Biochemist: The target is a helix-turn-helix domain-containing protein from Asticcacaulis, possibly just one domain of it: MDVERLIGWNFRRLRMLQNLSQEEMALRLGSVDQAYISQLESGGRNPTGRTIYRLARVLGVNPGELFSLDGAPNDIVGDPDVVETSVSVHGKRKR

The starting binder is a nanobody, numbered sequentially rather than by an antibody scheme: EVQLVESGGGVVQPGRSLRLSCAASGFSIRIGYMHWVRQAPGKGLEWIGNILSDWNIKYNPSLKSLVTISRDDSTNTLYLQMNSLRAEDTAIYYCARAVYDATRNTVHLAYWGKGTLVTVSS

A model of the two together, with the target as the first chain:
């Protein structure tokens, strides 16, 4: 689970579902620019709980929607059938 | 599997009210982005409105005074209340679920019910 990318994916999804630009979202937040929104949506930000609440408010959703797994890419959520297997040095495990 | 089933259509007189239902299965409507759309005979699709949350509901400006969208999470059901019906409101009414396609960065109504017919006739 890549939580920063999950939050970013849900933010973009919820924004796009409403046909809202990144610039409009930055305006609603009032303290950031479009580049912040772009970085957030790509998973390049680690927002605090307070920031997550504000993000949900400007989207008009419950904060939990930013953690929704519904339709989220497998490379963000992880494959539920993946046992801890890894050919890498660290991180991923065999089952 | 996602399924949407509309009901509550029928023949009504002008000036009357009607409530349509859309029973959803295979997902929770609380996390779905639900729309109402209608198609009058011989015409294209007309968007009525959508609901993202209980405090984030949007309407077609031309229909805003005539319709109310709501949902009931306990029965997984979407509603469309229509008031002061007119002959031009005769249409097949559909509920639909929007999906965001991250690969194409697009949104489309991916799941549709079969619709329910409303006929407004004097």
């Amino acid at each position: 689970m890549d939580v920063e990318r999950l939050i970013g994916w849900n933010f973009r999804r919820l924004r796009m579902l409403q046909n809202l630009s990144q610039e409009e979202m930055a305006l609603r937040l009032g303290s950031v620019d479009q580049a912040y929104i772009s970085q957030l949506e790509s998973g390049g930000r680690n927002p605090t709980g307070r920031t997550i609440y504000r993000l949900a408010r400007v989207l008009g959703v419950n904060p939990g929607e930013l953690f929704s797994l519904d339709g989220a890419p497998n490379d963000i959520v992880g494959d539920p059938d993946v046992v801890e297997t890894s050919v890498s040095v660290h991180g991923k495990r065999k089952r | 599997e996602v399924q949407l089933v509309e009901s509550g259509g029928g023949v009504v007189q002008p000036g009357r009210s009607l409530r349509l239902s859309c029973a959803a299965s295979g997902f929770s409507i609380r996390i779905g982005y639900m729309h109402w759309v209608r198609q009058a005979p011989g015409k294209g699709l007309e968007w009525i409105g959508n609901i993202l949350s209980d405090w984030n509901i949007k309407y077609n400006p031309s229909l805003k005074s005539l319709v109310t969208i709501s949902r009931d999470d306990s029965t997984n059901t979407l509603y469309l209340q229509m008031n002061s019906l007119r002959a031009e409101d005769t249409a097949i009414y559909y509920c639909a679920r929007a999906v965001y396609d991250a690969t194409r960065n697009t949104v489309h109504l991916a799941y549709w019910g079969k619709g329910t017919l409303v006929t407004v006739s004097s």

Where do they meet?

Structural biologist: The site includes the target's helical residues Arg12, Arg13, Met16, Leu17, Gln18, Leu59 and Glu65, and its loop residues Gly60, Val61 and Asp70. All the structures and effects we discuss are computed predictions, plausible but not confirmed by measurement.

Biochemist: Call the best design so far the parent. What does Leu52Asp do in the binder's CDR2?

Structural biologist: Leu52 rests against the target's Gln18 and Val61. With aspartate, predicted binding is much weaker. The mutant has no reliable pose, probably because a charge replaces a nonpolar contact.

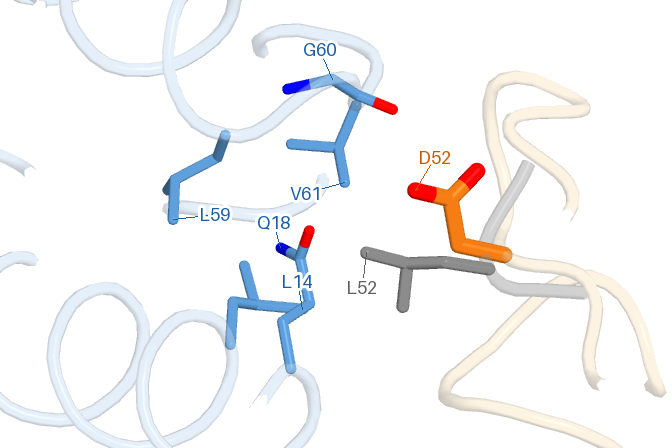
Leu52Asp laid onto the parent's pose, with the old side chain gray, the new one orange, and target residues including Gln18 and Val61 blue. Only one of the repeated predictions is pictured each time, with dashes for its possible hydrogen bonds; only those that persist from model to model count as bonds in the text.

Biochemist: And Leu52Pro?

Structural biologist: It replaces the same contact with target Gln18 and Val61, and the modelled interface deteriorates. The binder's placement is uncertain. Proline is nonpolar, but it lacks leucine's reach and may distort the backbone.

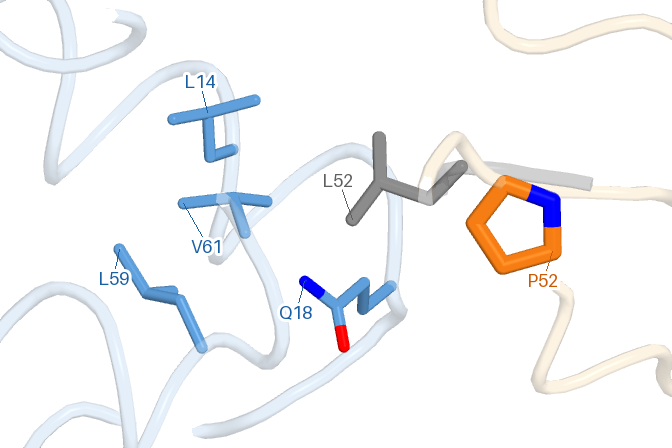
Leu52Pro beside target Leu14, Gln18, Leu59 and Val61.

Biochemist: What about Asn105Asp in CDR3?

Structural biologist: Asn105 only grazes the target's Arg12 and Met16. Predicted binding is about the same, so the parent stays. Aspartate forms a salt bridge with Arg12, but perhaps that merely repays the cost of taking the charges away from water.

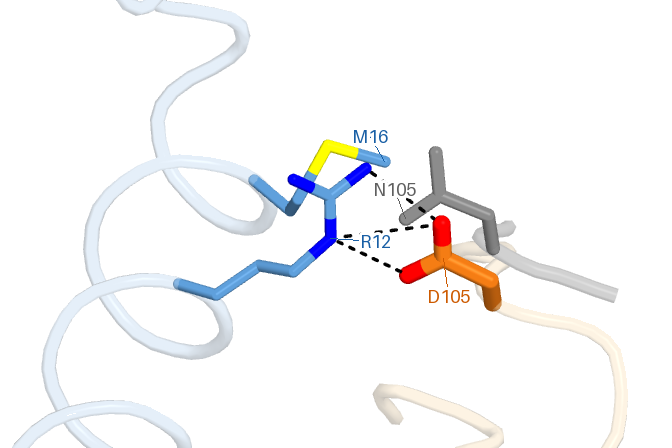
Asn105Asp with target Arg12 and Met16.

Biochemist: Back in CDR2, how does Leu52Thr fare?

Structural biologist: Without the leucine against target Gln18 and Val61, this mutant is less likely to bind, by the model. No dependable pose emerges. Threonine is shorter and more polar, and all three replacements suggest a need for leucine's hydrophobic bulk.

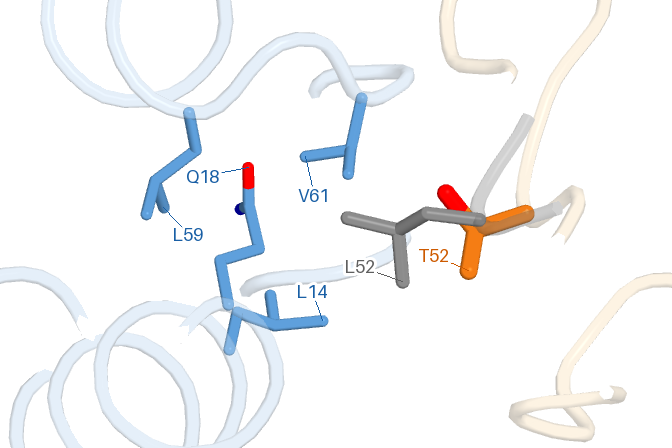
Leu52Thr laid onto the parent's pose, near target Leu14, Gln18 and Val61.

Biochemist: What happens with Ile31Ser in CDR1?

Structural biologist: Ile31 lies against the target's Asp70. The modelled interface improves, and this mutant becomes the parent. Ser31 hydrogen-bonds to target Glu65 and, through its backbone, to Arg13, while binder Asn105 gains a hydrogen bond to target Arg12. A small hydroxyl group probably suits this acidic patch better than a hydrocarbon.

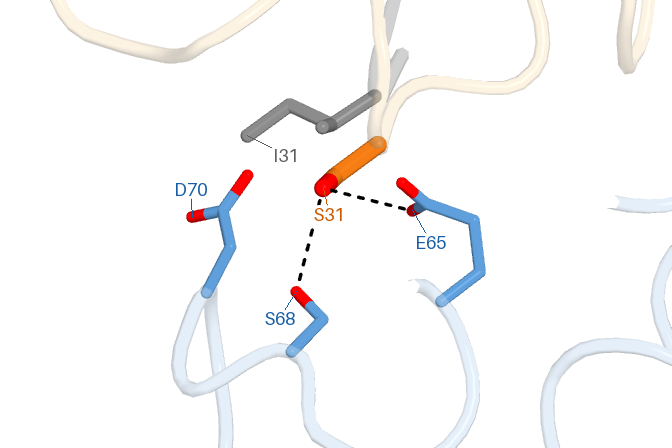
Ile31Ser with target Glu65, Ser68 and Asp70.

Biochemist: And next door, Gly32Ser?

Structural biologist: Gly32 has no lasting contact with the target. The modelled interaction gets weaker. Serine makes no lasting contact either, but the salt bridge from binder Arg97 to target Asp70 disappears, so the added side chain may shift the neighbouring loops.

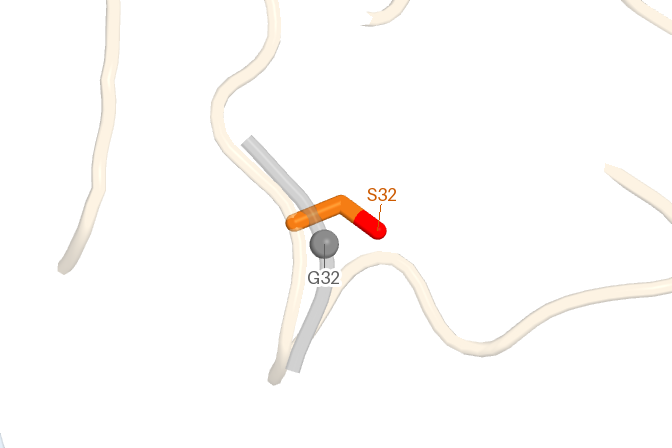
Gly32Ser, with no target residue close enough to be drawn.

Biochemist: What does Ser31Val do?

Structural biologist: Ser31 has those hydrogen bonds to target Arg13 and Glu65. The mutant is expected to be a weaker binder. Valine makes neither bond and just brushes Glu65, presumably because it has no hydroxyl to offer the carboxylate.

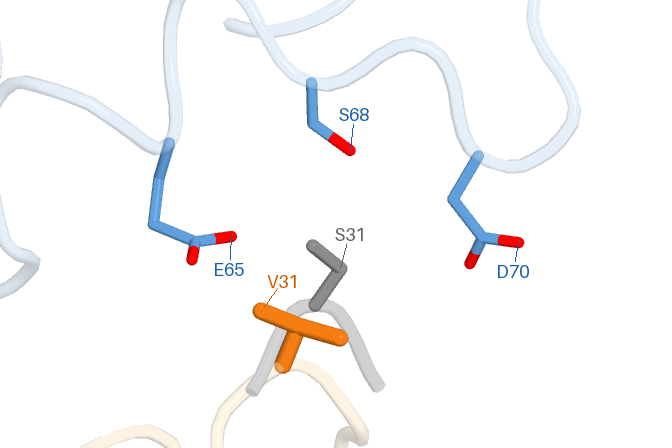
Ser31Val near target Glu65, Ser68 and Asp70.

Biochemist: How about the pair Tyr33Ala/Trp55Ile?

Structural biologist: Tyr33 in CDR1 touches target Leu17 and Gln18, and Trp55 in CDR2 lies on target Gly60 and Asn62. Predicted binding is stronger, and both mutations enter the parent. Ala33 keeps the Leu17 contact and Ile55 keeps Gly60, while binder Ser31 trades its hydrogen bond to target Glu65 for one to Asp70. Smaller side chains may let the loops settle better, though this comparison cannot divide the credit.

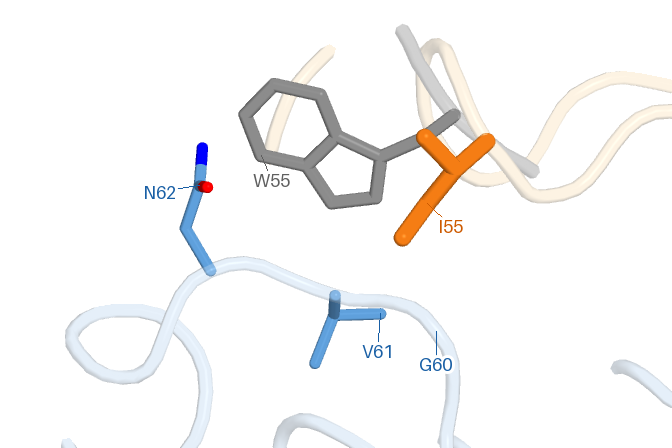
The Trp55Ile mutation with target Gly60, Val61 and Asn62.

Biochemist: What if Ile55Trp restores the tryptophan and leaves Ala33?

Structural biologist: Ile55 sits against target Gly60. On reversal the modelled interface deteriorates sharply, leaving no trustworthy pose. Isoleucine therefore matters when the binder has Ala33. Tryptophan does fit in the designs with Tyr33, so the two positions may depend on each other.

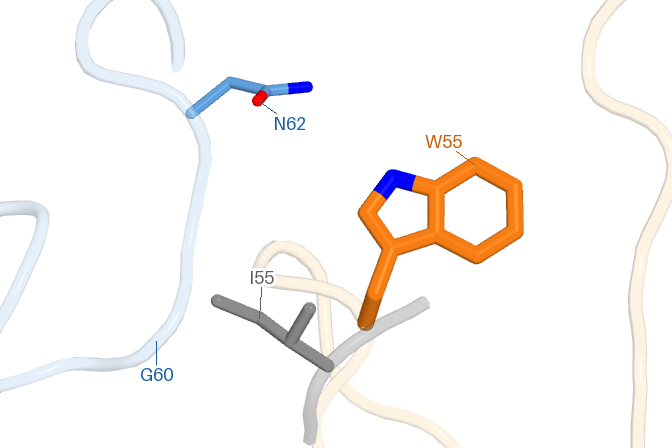
Ile55Trp laid onto the parent's pose, beside target Gly60 and Asn62.

Biochemist: What about Tyr100Leu in CDR3?

Structural biologist: Tyr100 spreads across the target's Trp9, Arg12, Arg13 and Met16. This mutant is far less likely to bind, by the model. Leucine reaches only Arg13 and Met16, and binder Arg97 loses its salt bridge to target Asp70, although binder Leu52 picks up target Leu17. A broad aromatic ring probably covers these long side chains as leucine cannot.

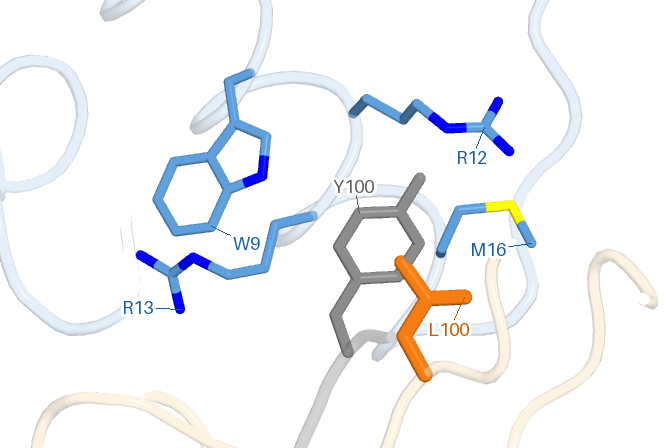
Tyr100Leu with target Trp9, Arg12, Arg13 and Met16.

Biochemist: And Asn105Glu?

Structural biologist: In this parent Asn105 makes only glancing contact with target Arg12 and Met16. The modelled interaction is essentially unchanged, and asparagine stays. Like aspartate, glutamate forms a salt bridge to Arg12, which may be too exposed to water to add much.

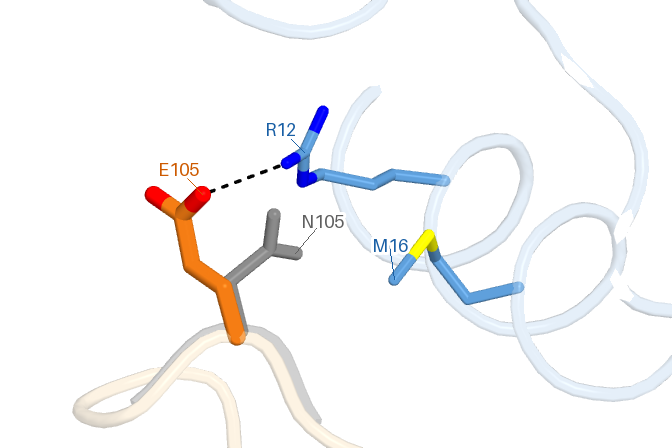
Asn105Glu beside target Arg12 and Met16.

Biochemist: What about a large ring there, Asn105Trp?

Structural biologist: Starting from the same light touch on target Arg12 and Met16, predicted binding gets weaker. Tryptophan also just skims those residues, so the contacts don't explain the difference.

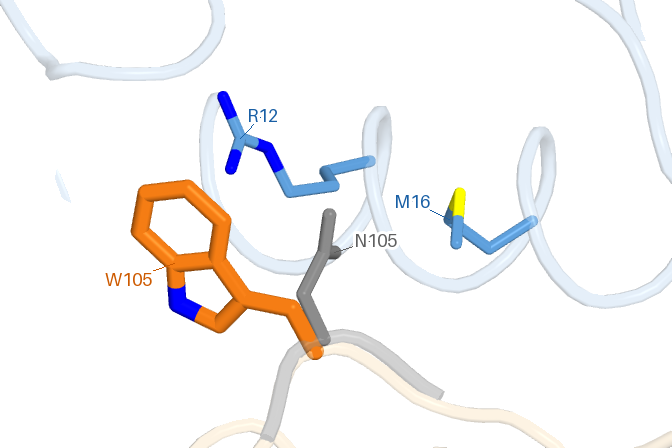
Asn105Trp beside target Arg12 and Met16.

Biochemist: How does Ala33Leu fare in CDR1?

Structural biologist: Ala33 touches the target's Leu17. The modelled interaction gets stronger, making this the new parent. Leu33 meets the same residue, and binder Ser31 regains its hydrogen bond to target Glu65. Leucine likely fills the space beside Leu17 more completely than a methyl group.

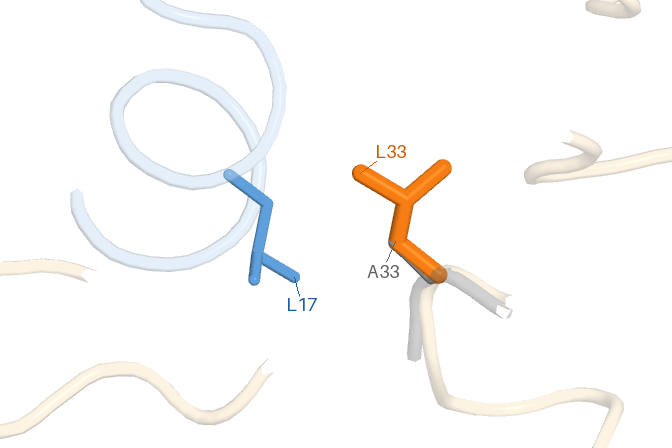
Ala33Leu with target Leu17.

Biochemist: What does Ser31Ile do in this background?

Structural biologist: Ser31 is bonded to target Arg13 and Glu65. The mutant is expected to be a much weaker binder. Isoleucine keeps the backbone bond to Arg13 and leans on target Asp70, but loses the bond to Glu65. Binder Arg30 gains a salt bridge to Glu65, and binder Tyr100 a contact with target Leu17, yet these don't compensate. As with valine, a branched hydrocarbon seems ill-suited to the acidic patch.

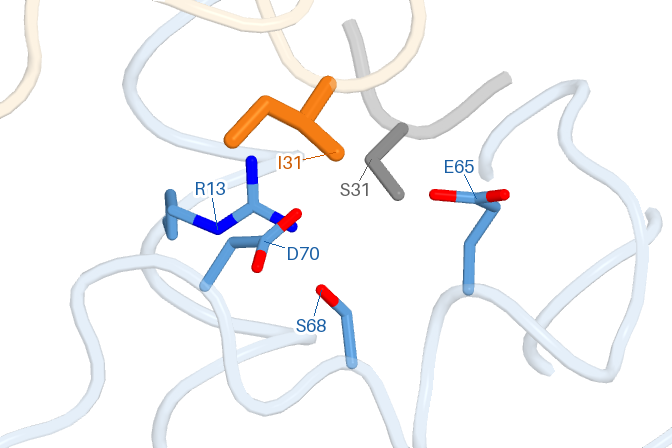
Ser31Ile with target Arg13, Glu65, Ser68 and Asp70.

Biochemist: And Asp54Pro in CDR2?

Structural biologist: Asp54 has no persistent partner on the target. Predicted binding hardly changes, and the parent is kept. Proline finds no partner either, and the loop apparently tolerates its rigidity.

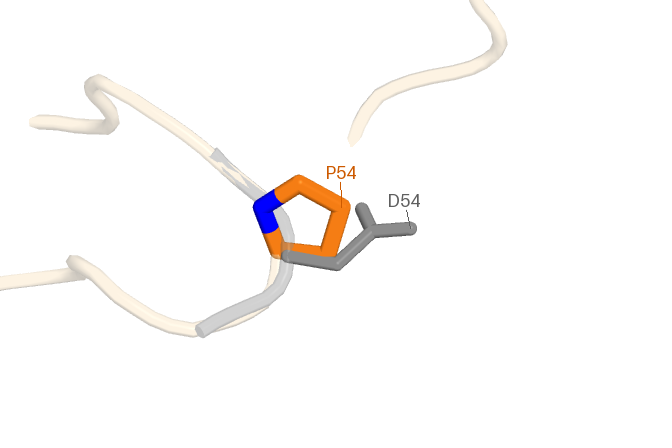
Asp54Pro, with no target residue near enough to be shown.

Biochemist: What about Ile55Asn/Asn56Leu in the same loop?

Structural biologist: Both original residues touch target Gly60, and Asn56 also hydrogen-bonds to the target's Gln18 and the backbone of its Leu59. The modelled interface deteriorates greatly. Asn55 has no stable contact, while Leu56 keeps Gly60 but makes neither hydrogen bond. Swapping the polar and nonpolar positions probably mismatches both, though either mutation could dominate.

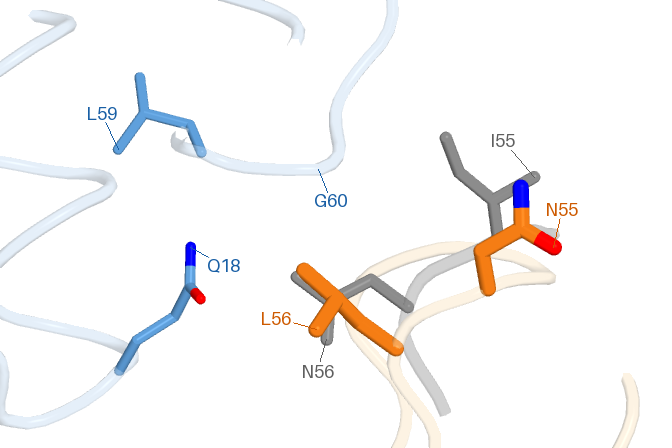
Ile55Asn/Asn56Leu with target Gln18, Leu59 and Gly60.

Biochemist: And Val107Asp in CDR3?

Structural biologist: Val107 nestles against the target's Met16 and Leu17. Predicted binding is far weaker, and the mutant cannot be placed with confidence. Pressing a carboxylate onto those nonpolar side chains would likely strip away its water without giving it a partner.

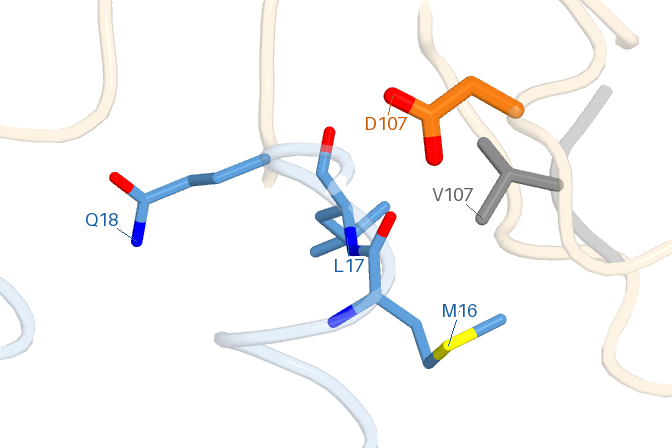
Val107Asp laid onto the parent's pose, near target Met16, Leu17 and Gln18.

Biochemist: Which design comes out best overall?

Structural biologist: The one carrying Ile31Ser/Tyr33Leu/Trp55Ile relative to the start: EVQLVESGGGVVQPGRSLRLSCAASGFSIRSGLMHWVRQAPGKGLEWIGNILSDINIKYNPSLKSLVTISRDDSTNTLYLQMNSLRAEDTAIYYCARAVYDATRNTVHLAYWGKGTLVTVSS

It is expected to be a much stronger binder than the starting nanobody, though confidence in its modelled interface is only moderate.

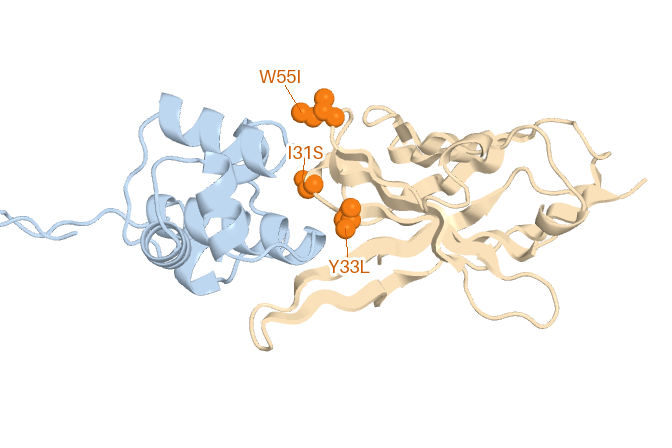
The whole final complex, with the target pale blue, the binder pale orange, and the side chains changed by Ile31Ser/Tyr33Leu/Trp55Ile as orange spheres.

Biochemist: So what does this target want from a binder?

Structural biologist: The predictions favor nonpolar cover for its helical surface. Binder Leu33 and Val107 sit on target Leu17, with Val107 also reaching Met16. Binder Leu52 meets target Leu14, Gln18 and Val61, and the aromatic binder Tyr100 spans target Arg12, Arg13 and Met16.

Around that patch they favor well-matched polar groups: a small hydroxyl at binder position 31 for target Glu65, binder Arg97 for target Asp70, and binder Asn56 for target Gln18 and the Leu59 backbone. Target Gly60 takes the binder's aliphatic Ile55 and a hydrogen bond to its backbone from binder Ser53. The cases for Ser53 and Arg97 rest on contacts alone, and Asn56 changes only in a pair.

On the binder, the predictions argue against aspartate at 52 or 107, shorter side chains at 52, branched hydrocarbons at 31, serine in place of Gly32, and losing the ring at 100. They also disfavor tryptophan at 105, and at 55 at least alongside Ala33. An added salt bridge from position 105 brings no clear predicted gain.